# Nanobody mutants against a Kutzneria deaminase

The target is a nucleic acid/nucleotide deaminase of a polymorphic toxin system from Kutzneria.

Target sequence: MSTSEPSRPPWARDAVWAAEVGKEIDPATTDPRTHVTTGIVFDDDGFRFDELVISGEHSEWFVKADAYLREHLTSPAVRKPRLTAVPVASHVEVQLAMLMREFNIKHLTVVINHDSICSGFLSCPRAVAAILPRGSALTVWTRGAGLPSVLEGRRR

Starting nanobody, numbered sequentially along the chain: EVQLVESGGGLVQPGGSLRLSCTASGMTFGSYNMGWYRQAPGNQRELAATITSVGITNYADSVKGRFTISRDKNTVYLQMNSLKPEDTAVYYCHLIIRRLVLPDLDYWGQGTQVTVSS

Co-folded model of the target and the binder:
């Protein structure tokens, strides 16, 4: 049951299910500036992975994503002489995209305890698109969402 | 630590029914993937039915249409109808923990005997 586009199983579009999953990782505080974004990950067969994916700069996936984005983004803001970290590389979505690329995983679903996908000039969708190859995608459920966000790969 | 507590086995006549249950505890977060395997004397342990954390079910061909797996969070049930002598086995509750970069972990119950005979 595969398609030419990234696989998106029907259960992964169920907002009631996603809300129930999200309750397991709801923060003690609602201030998004002080809580750590955490994600629960599922494969296409509905198997839940035991590991939580946690935002931050101490993960090997942050390190790999940061290095990749610095090398492959054409924006002057991320180029090499000012070797500051790419902020988006610390996000759950981007770390998970880097993991998916390393292990050649075509699709995962993640439920995160944050109410939005990061946006702006160096956004999570743009970073994920640069990391994941065409045909791969990450489905993201944010807290309170009625529909998931699908972050598609565009790398050749 | 993960614990699986099984119940519901017993002796039944051909054509009869039994319902097995298994409750899992000790996992860090909510529902995981669970199922039932069975092992008759002299045979390898084989799949009977599985149910994922999202409710997707899978059955061995030999039990399709007669067995129904279901769940309520961390409790899994196996409704066994139209039982045959060939269904006689020890039934084991199974829980699988998927890991992203490490091998999966498998947990097994103690087993409960199901005997189908006249």
């Amino acid at each position: 049951m595969s398609t030419s586009e990234p696989s998106r199983p029907p259960w992964a579009r169920d907002a009631v299910w996603a809300a129930e999953v999200g309750k397991e990782i709801d923060p003690a505080t609602t201030d998004p500036r002080t809580h750590v974004t955490t994600g629960i990950v599922f494969d296409d067969d509905g198997f839940r992975f035991d590991e939580l994916v946690i935002s931050g700069e101490h993960s090997e996936w942050f390190v790999k994503a940061d290095a990749y984005l610095r090398e492959h983004l054409t924006s002057p803001a991320v180029r090499k002489p000012r070797l500051t970290a790419v902020p988006v590389a610390s996000h759950v979505e981007v770390q998970l995209a880097m993991l998916m690329r390393e292990f050649n995983i075509k699709h995962l679903t993640v439920v995160i305890n944050h109410d939005s996908i990061c946006s702006g000039f160096l956004s999570c969708p743009r970073a994920v698109a640069a990391i994941l190859p065409r045909g791969s995608a990450l489905t993201v459920w944010t807290r309170g969402a009625g529909l998931p966000s699908v972050l598609e790969g565009r790398r050749r | 630590e993960v614990q699986l507590v099984e119940s519901g086995g017993g002796l039944v006549q051909p054509g009869g029914s039994l319902r097995l249950s298994c409750t899992a505890s000790g996992m860090t977060f909510g529902s995981y993937n669970m199922g039932w395997y069975r092992q008759a004397p002299g045979n390898q342990r084989e799949l009977a039915a599985t149910i994922t954390s999202v409710g997707i079910t899978n059955y061995a061909d030999s039990v399709k249409g007669r067995f129904t797996i279901s769940r309520d969070k961390n409790t899994v049930y196996l409704q066994m109808n139209s039982l045959k002598p060939e269904d006689t086995a020890v039934y084991y509750c199974h829980l699988i923990i998927r890991r992203l970069v490490l091998p999966d972990l498998d947990y097994w119950g103690q087993g409960t005997q199901v005997t189908v005979s006249s």

Every structure and binding effect described here is a computational prediction, not a measurement.

## Serine 53 to asparagine

Is it correct to say that this CDR2 mutant outperforms the starting design?

Result: Incorrect; predicted binding is on par, and the starting design remains the running best. Binder Ser53 hydrogen-bonds to the backbone of target Gly46, whereas asparagine rests against target Arg48. The binder's Phe29 also leaves target Leu52, and its Tyr32 loses a hydrogen bond to target Asp50. Neither hydrogen bond appears essential.

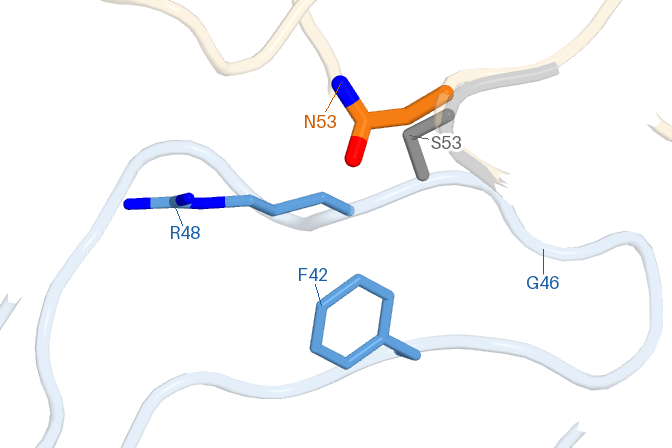
Serine 53 to asparagine near target Phe42, Gly46 and Arg48, with the old side chain gray, the new one orange and target residues blue. Here and below, any dashes link polar atoms that lie close in one sampled model; only those that persist from model to model count as bonds in the text.

## Arginine 98 to histidine and arginine 99 to leucine

Which direction does binding move with these CDR3 replacements?

Result: Sharply downward in the prediction, with no reliable pose. Binder Arg98 forms a salt bridge with target Asp43, lies against target Phe47 and Phe49, and pairs backbones with target Asp50. Binder Arg99 touches target Glu51. Removing two positive charges beside this acidic loop is a plausible cause, though neither replacement can be blamed individually.

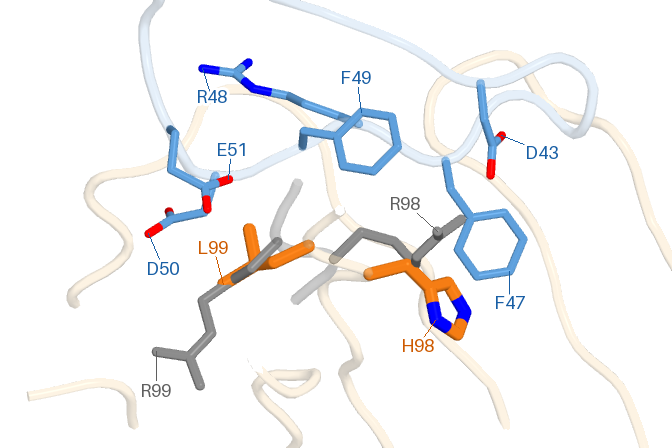
Arginine 98 to histidine and arginine 99 to leucine, overlaid on the earlier pose by target Asp43, Phe47, Phe49 and Glu51.

## Valine 54 to phenylalanine

Judge this CDR2 mutant: does binding drop?

Result: No, it is predicted to climb, and this becomes the running best. Binder Val54 touches target Trp11, Trp17, Phe42 and Gly46. Phenylalanine keeps Phe42 and trades the others for Val21 and Glu24 on a target helix. The larger ring probably bridges helix and strand better, although neighboring contacts shift too, with binder Ser31 meeting target Arg48 and binder Thr50 meeting target Phe47.

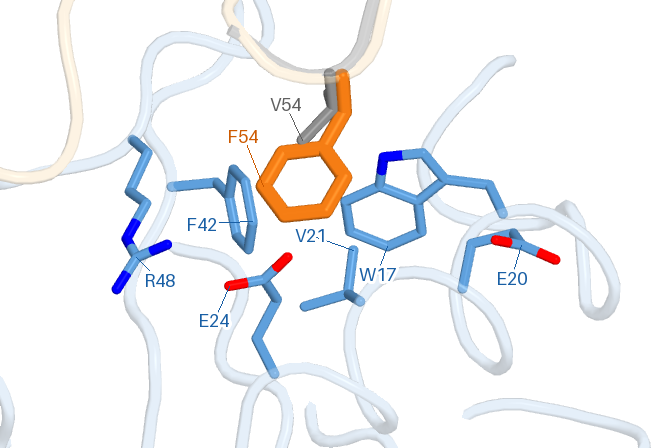
Valine 54 to phenylalanine near target Val21, Glu24 and Phe42, with the old binder overlaid on the new pose.

## Glycine 30 to lysine and asparagine 33 to alanine

Does this CDR1 double mutant outperform the running best?

Result: Yes, it is predicted to bind better, and both replacements join Phe54 in the running best. Binder Gly30 only grazes target Asp50, and lysine finds no stable partner. At binder position 33, alanine touches target Phe47 just as asparagine does. These contacts do not explain the gain, and neither replacement can take sole credit.

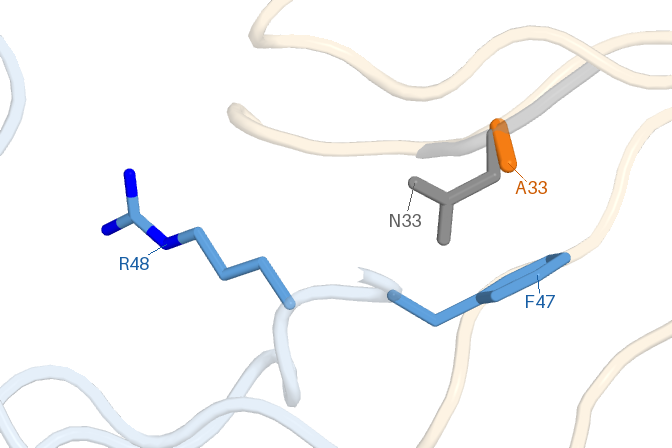
Asparagine 33 to alanine beside target Phe47 and Arg48.

## Threonine 52 to asparagine

Which way does this CDR2 replacement move binding?

Result: Far downward, as modelled, and the binder has no dependable placement. Binder Thr52 sits against target Gly46 and Phe47. Asparagine is more polar and lacks threonine's methyl group, which may make it a poor partner for the aromatic ring.

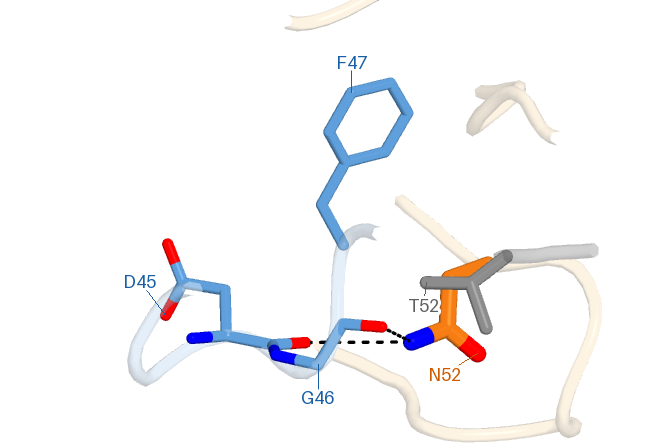
Threonine 52 to asparagine near target Asp45, Gly46 and Phe47.

## Leucine 100 to valine

Judge this CDR3 mutant: does binding fall?

Result: Yes, predicted binding falls steeply, and no convincing pose emerges. Binder Leu100 nestles among target Val41, Phe49, Glu51 and Leu99, with its backbone hydrogen-bonded to Glu51. Valine is also hydrophobic, but it is shorter and branches nearer the backbone, so it probably cannot fill this largely nonpolar pocket.

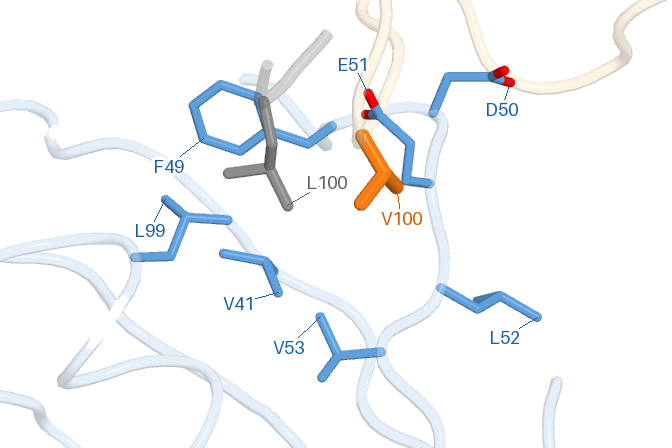
Leucine 100 to valine, overlaid on the earlier pose among target Val41, Phe49, Glu51 and Leu99.

## Leucine 100 to alanine

Is it correct that alanine at this position outperforms the running best?

Result: Incorrect; it is predicted to underperform badly, again without a reliable pose. Alanine could in principle keep the backbone hydrogen bond to target Glu51, but its lone methyl group would leave the pocket mostly empty. This suggests that the side chain itself anchors the binder.

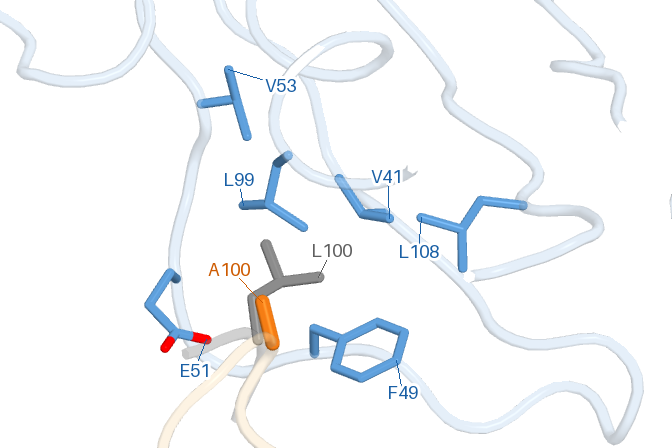
Leucine 100 to alanine, overlaid on the earlier pose near target Val41, Phe49 and Leu99.

## Phenylalanine 29 to tyrosine and isoleucine 56 to lysine

Where does binding go with these replacements in CDR1 and CDR2?

Result: Computed binding goes far down. At binder position 29, either ring touches target Asp50. Binder Ile56 contacts target Trp11, Trp17 and Gly46, while lysine leaves them for target Asp45. Losing hydrophobic contact with the tryptophans is the likelier cause, but the double mutant cannot establish that.

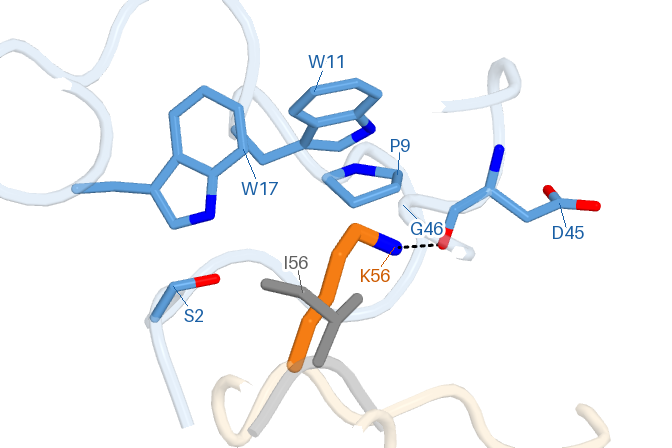
Isoleucine 56 to lysine near target Trp11, Trp17, Asp45 and Gly46.

## Phenylalanine 54 to leucine

Judge this CDR2 replacement: does binding weaken?

Result: Yes, it is predicted to weaken, so binder Phe54 stays. Leucine keeps target Phe42 and picks up target Trp17, but gives up target Val21 and Glu24. Hydrophobicity alone seems insufficient here; the ring's reach and flat shape probably matter.

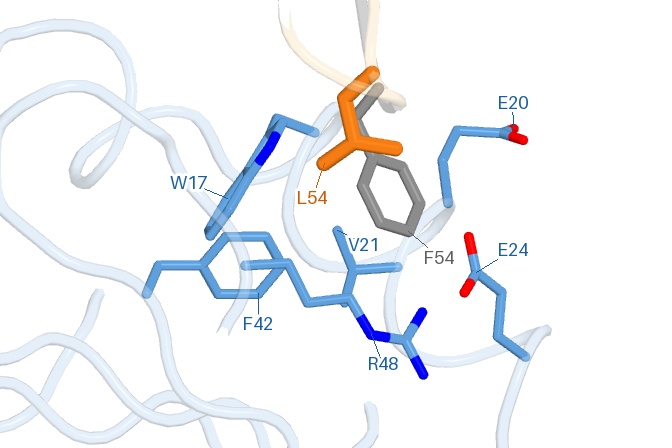
Phenylalanine 54 to leucine among target Trp17, Val21, Glu24 and Phe42.

## Serine 31 to tyrosine

Does this CDR1 mutant surpass the running best?

Result: No, the prediction puts them about level, and binder Ser31 stays. Serine touches target Arg48. Tyrosine keeps that contact and also reaches target Glu24, forming a hydrogen bond. The new bond may merely replace hydrogen bonds to water, bringing little net benefit.

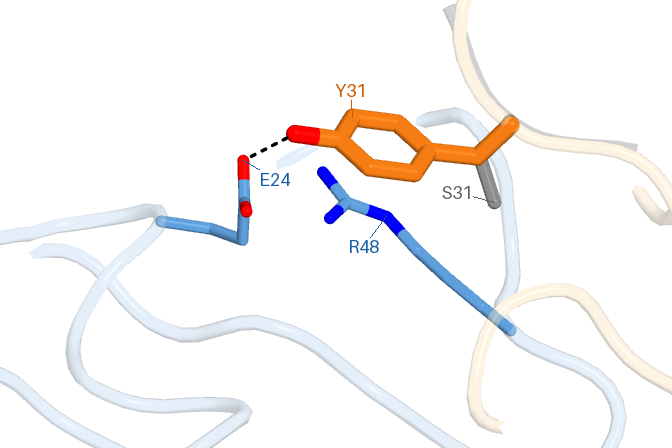
Serine 31 to tyrosine beside target Glu24 and Arg48.

## Alanine 33 to arginine

Which direction does binding take with this CDR1 replacement?

Result: Steeply downward in the model, with no trustworthy pose. Binder Ala33 lies against target Phe47. Although target Asp43 and Asp45 offer negative charge nearby, a long arginine probably has too little room beside the ring.

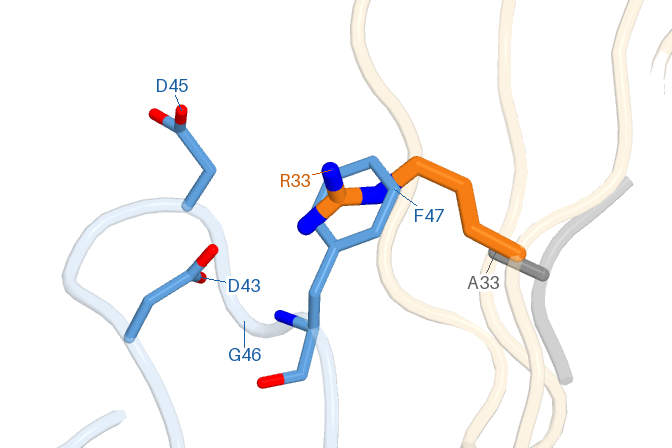
Alanine 33 to arginine, overlaid on the earlier pose near target Asp43, Asp45 and Phe47.

## Leucine 100 to histidine

Judge this CDR3 replacement: does binding drop?

Result: Yes, a large drop is predicted, and the binder's placement becomes uncertain. Histidine has bulk, but would bring a flat, polar ring to target Val41, Phe49 and Leu99. Together with the valine and alanine mutants, this suggests that the pocket needs both leucine's shape and its nonpolar character.

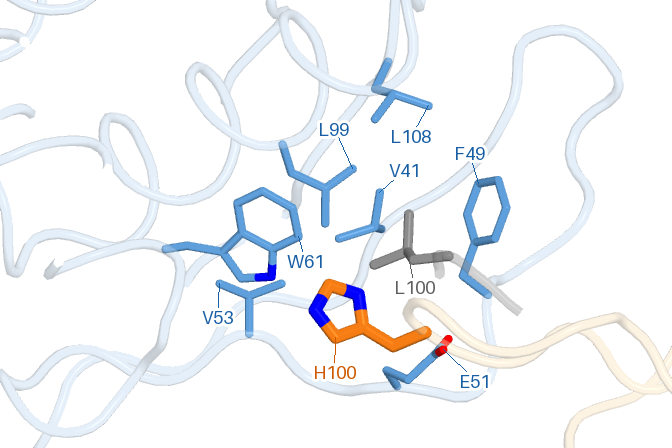
Leucine 100 to histidine, overlaid on the earlier pose among target Val41, Phe49, Glu51 and Leu99.

## Threonine 52 to glutamine

Is it correct to say that this CDR2 mutant beats the running best?

Result: Incorrect; it is expected to bind less well. Glutamine touches target Gly46 and Phe47 just as binder Thr52 does, so the contacts do not explain the loss. Its flexibility may let it accommodate an amide better than asparagine can, while still fitting less snugly than threonine.

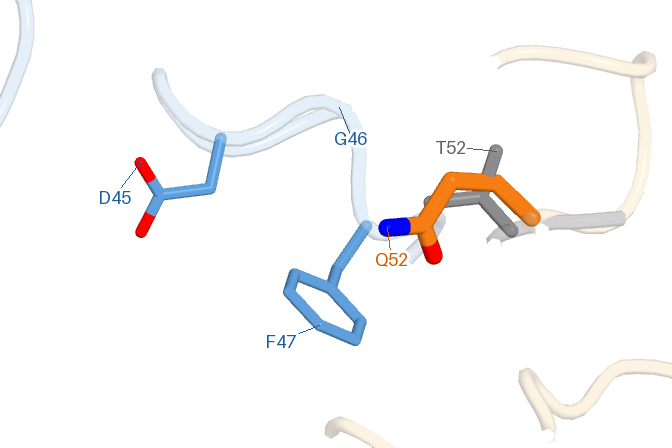
Threonine 52 to glutamine beside target Gly46 and Phe47.

## Alanine 33 to glycine

How does binding move with this CDR1 replacement?

Result: Upward in the prediction, making this the running best. Glycine only brushes target Phe47, and binder Ser31 leaves target Arg48. However, binder Lys30 now forms a salt bridge with target Asp50 and a hydrogen bond to its backbone, and binder Tyr32 regains its hydrogen bond to the same residue. Glycine's small size or backbone freedom may let CDR1 settle into this arrangement.

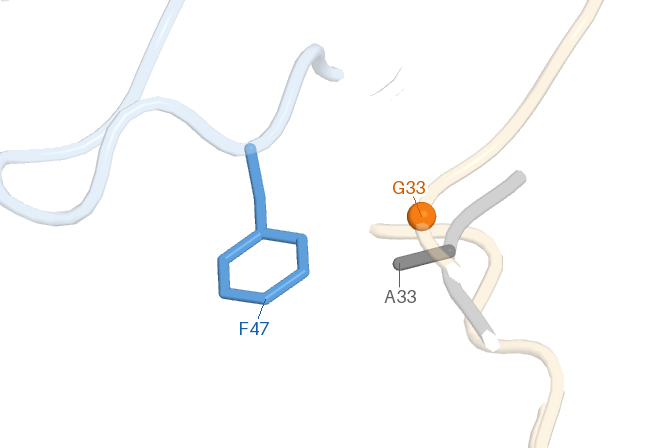
Alanine 33 to glycine beside target Phe47.

## Threonine 52 to tryptophan

Judge this CDR2 mutant: does binding decline?

Result: Yes, modelled binding declines sharply. Tryptophan keeps binder Thr52's contact with target Phe47 but loses target Gly46, and the binder's Lys30 and Tyr32 lose their bonds to target Asp50. The bulky ring probably shifts the neighboring loop. Since asparagine and glutamine also fare worse, threonine's compact, branched shape seems to matter.

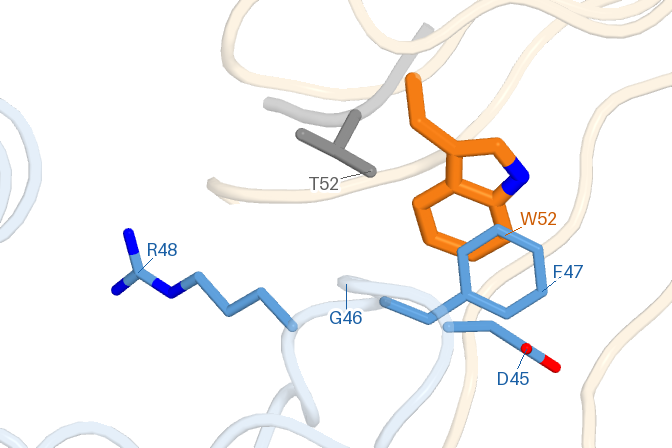
Threonine 52 to tryptophan near target Gly46, Phe47 and Arg48.

## Phenylalanine 54 to valine

Does restoring the starting residue outperform the running best?

Result: No, it is predicted to underperform. Binder Phe54 here touches target Glu20, Val21, Glu24 and Phe42, whereas valine returns to target Trp11, Trp17, Phe42 and Gly46. The binder's Ser31 and Ser53 gain hydrogen bonds to target Glu24 and Gly46, respectively, but its Lys30 loses the hydrogen bond to target Asp50's backbone and its Ile56 leaves target Trp17. The ring's advantage thus appears to persist after the CDR1 replacements.

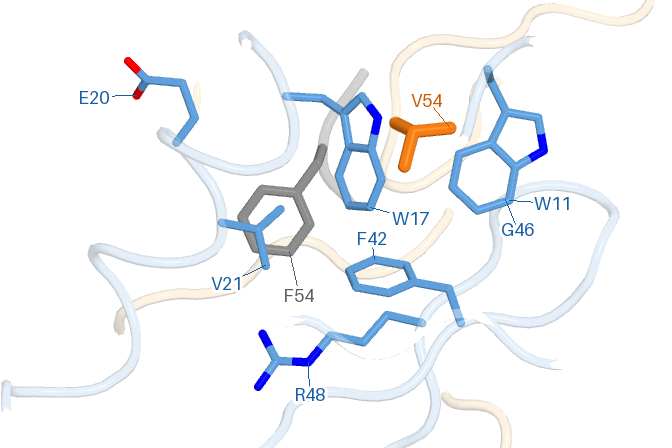
Phenylalanine 54 to valine among target Trp17, Glu20, Val21 and Phe42.

## The overall best design

The best design carries glycine 30 to lysine, asparagine 33 to glycine and valine 54 to phenylalanine. It is predicted to bind far better than the starting nanobody, with a confidently modelled interface.

Final sequence: EVQLVESGGGLVQPGGSLRLSCTASGMTFKSYGMGWYRQAPGNQRELAATITSFGITNYADSVKGRFTISRDKNTVYLQMNSLKPEDTAVYYCHLIIRRLVLPDLDYWGQGTQVTVSS

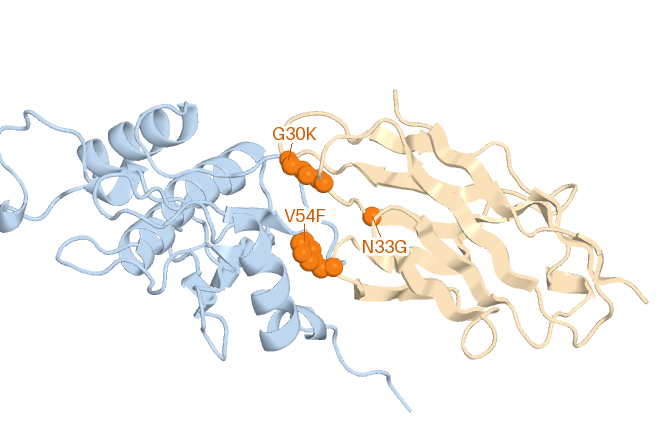
The final complex, with the target pale blue, the binder pale orange and side chains that differ from the start as orange spheres.

## What this target wants from a binder

The predictions favor a binder that grips the target loop from Asp43 to Glu51, with hydrophobic anchors on either side. One anchor is binder Leu100, among target Val41, Phe49 and Leu99; the other is binder Phe54, spanning target Val21, Glu24 and Phe42. Along the loop, the models favor compact Thr52 and minimal Gly33 in the binder facing target Phe47, with binder Lys30 and Tyr32 bonding to target Asp50.

Binder Arg98, paired with target Asp43, and binder Ile56, against target Trp11 and Trp17, also look worth keeping, though each is changed only in a double mutant. Binder positions 31 and 53 appear more tolerant. The predictions disfavor shortening either anchor, putting a polar ring at binder position 100, an amide or bulky ring at 52, or a long, charged side chain at 33.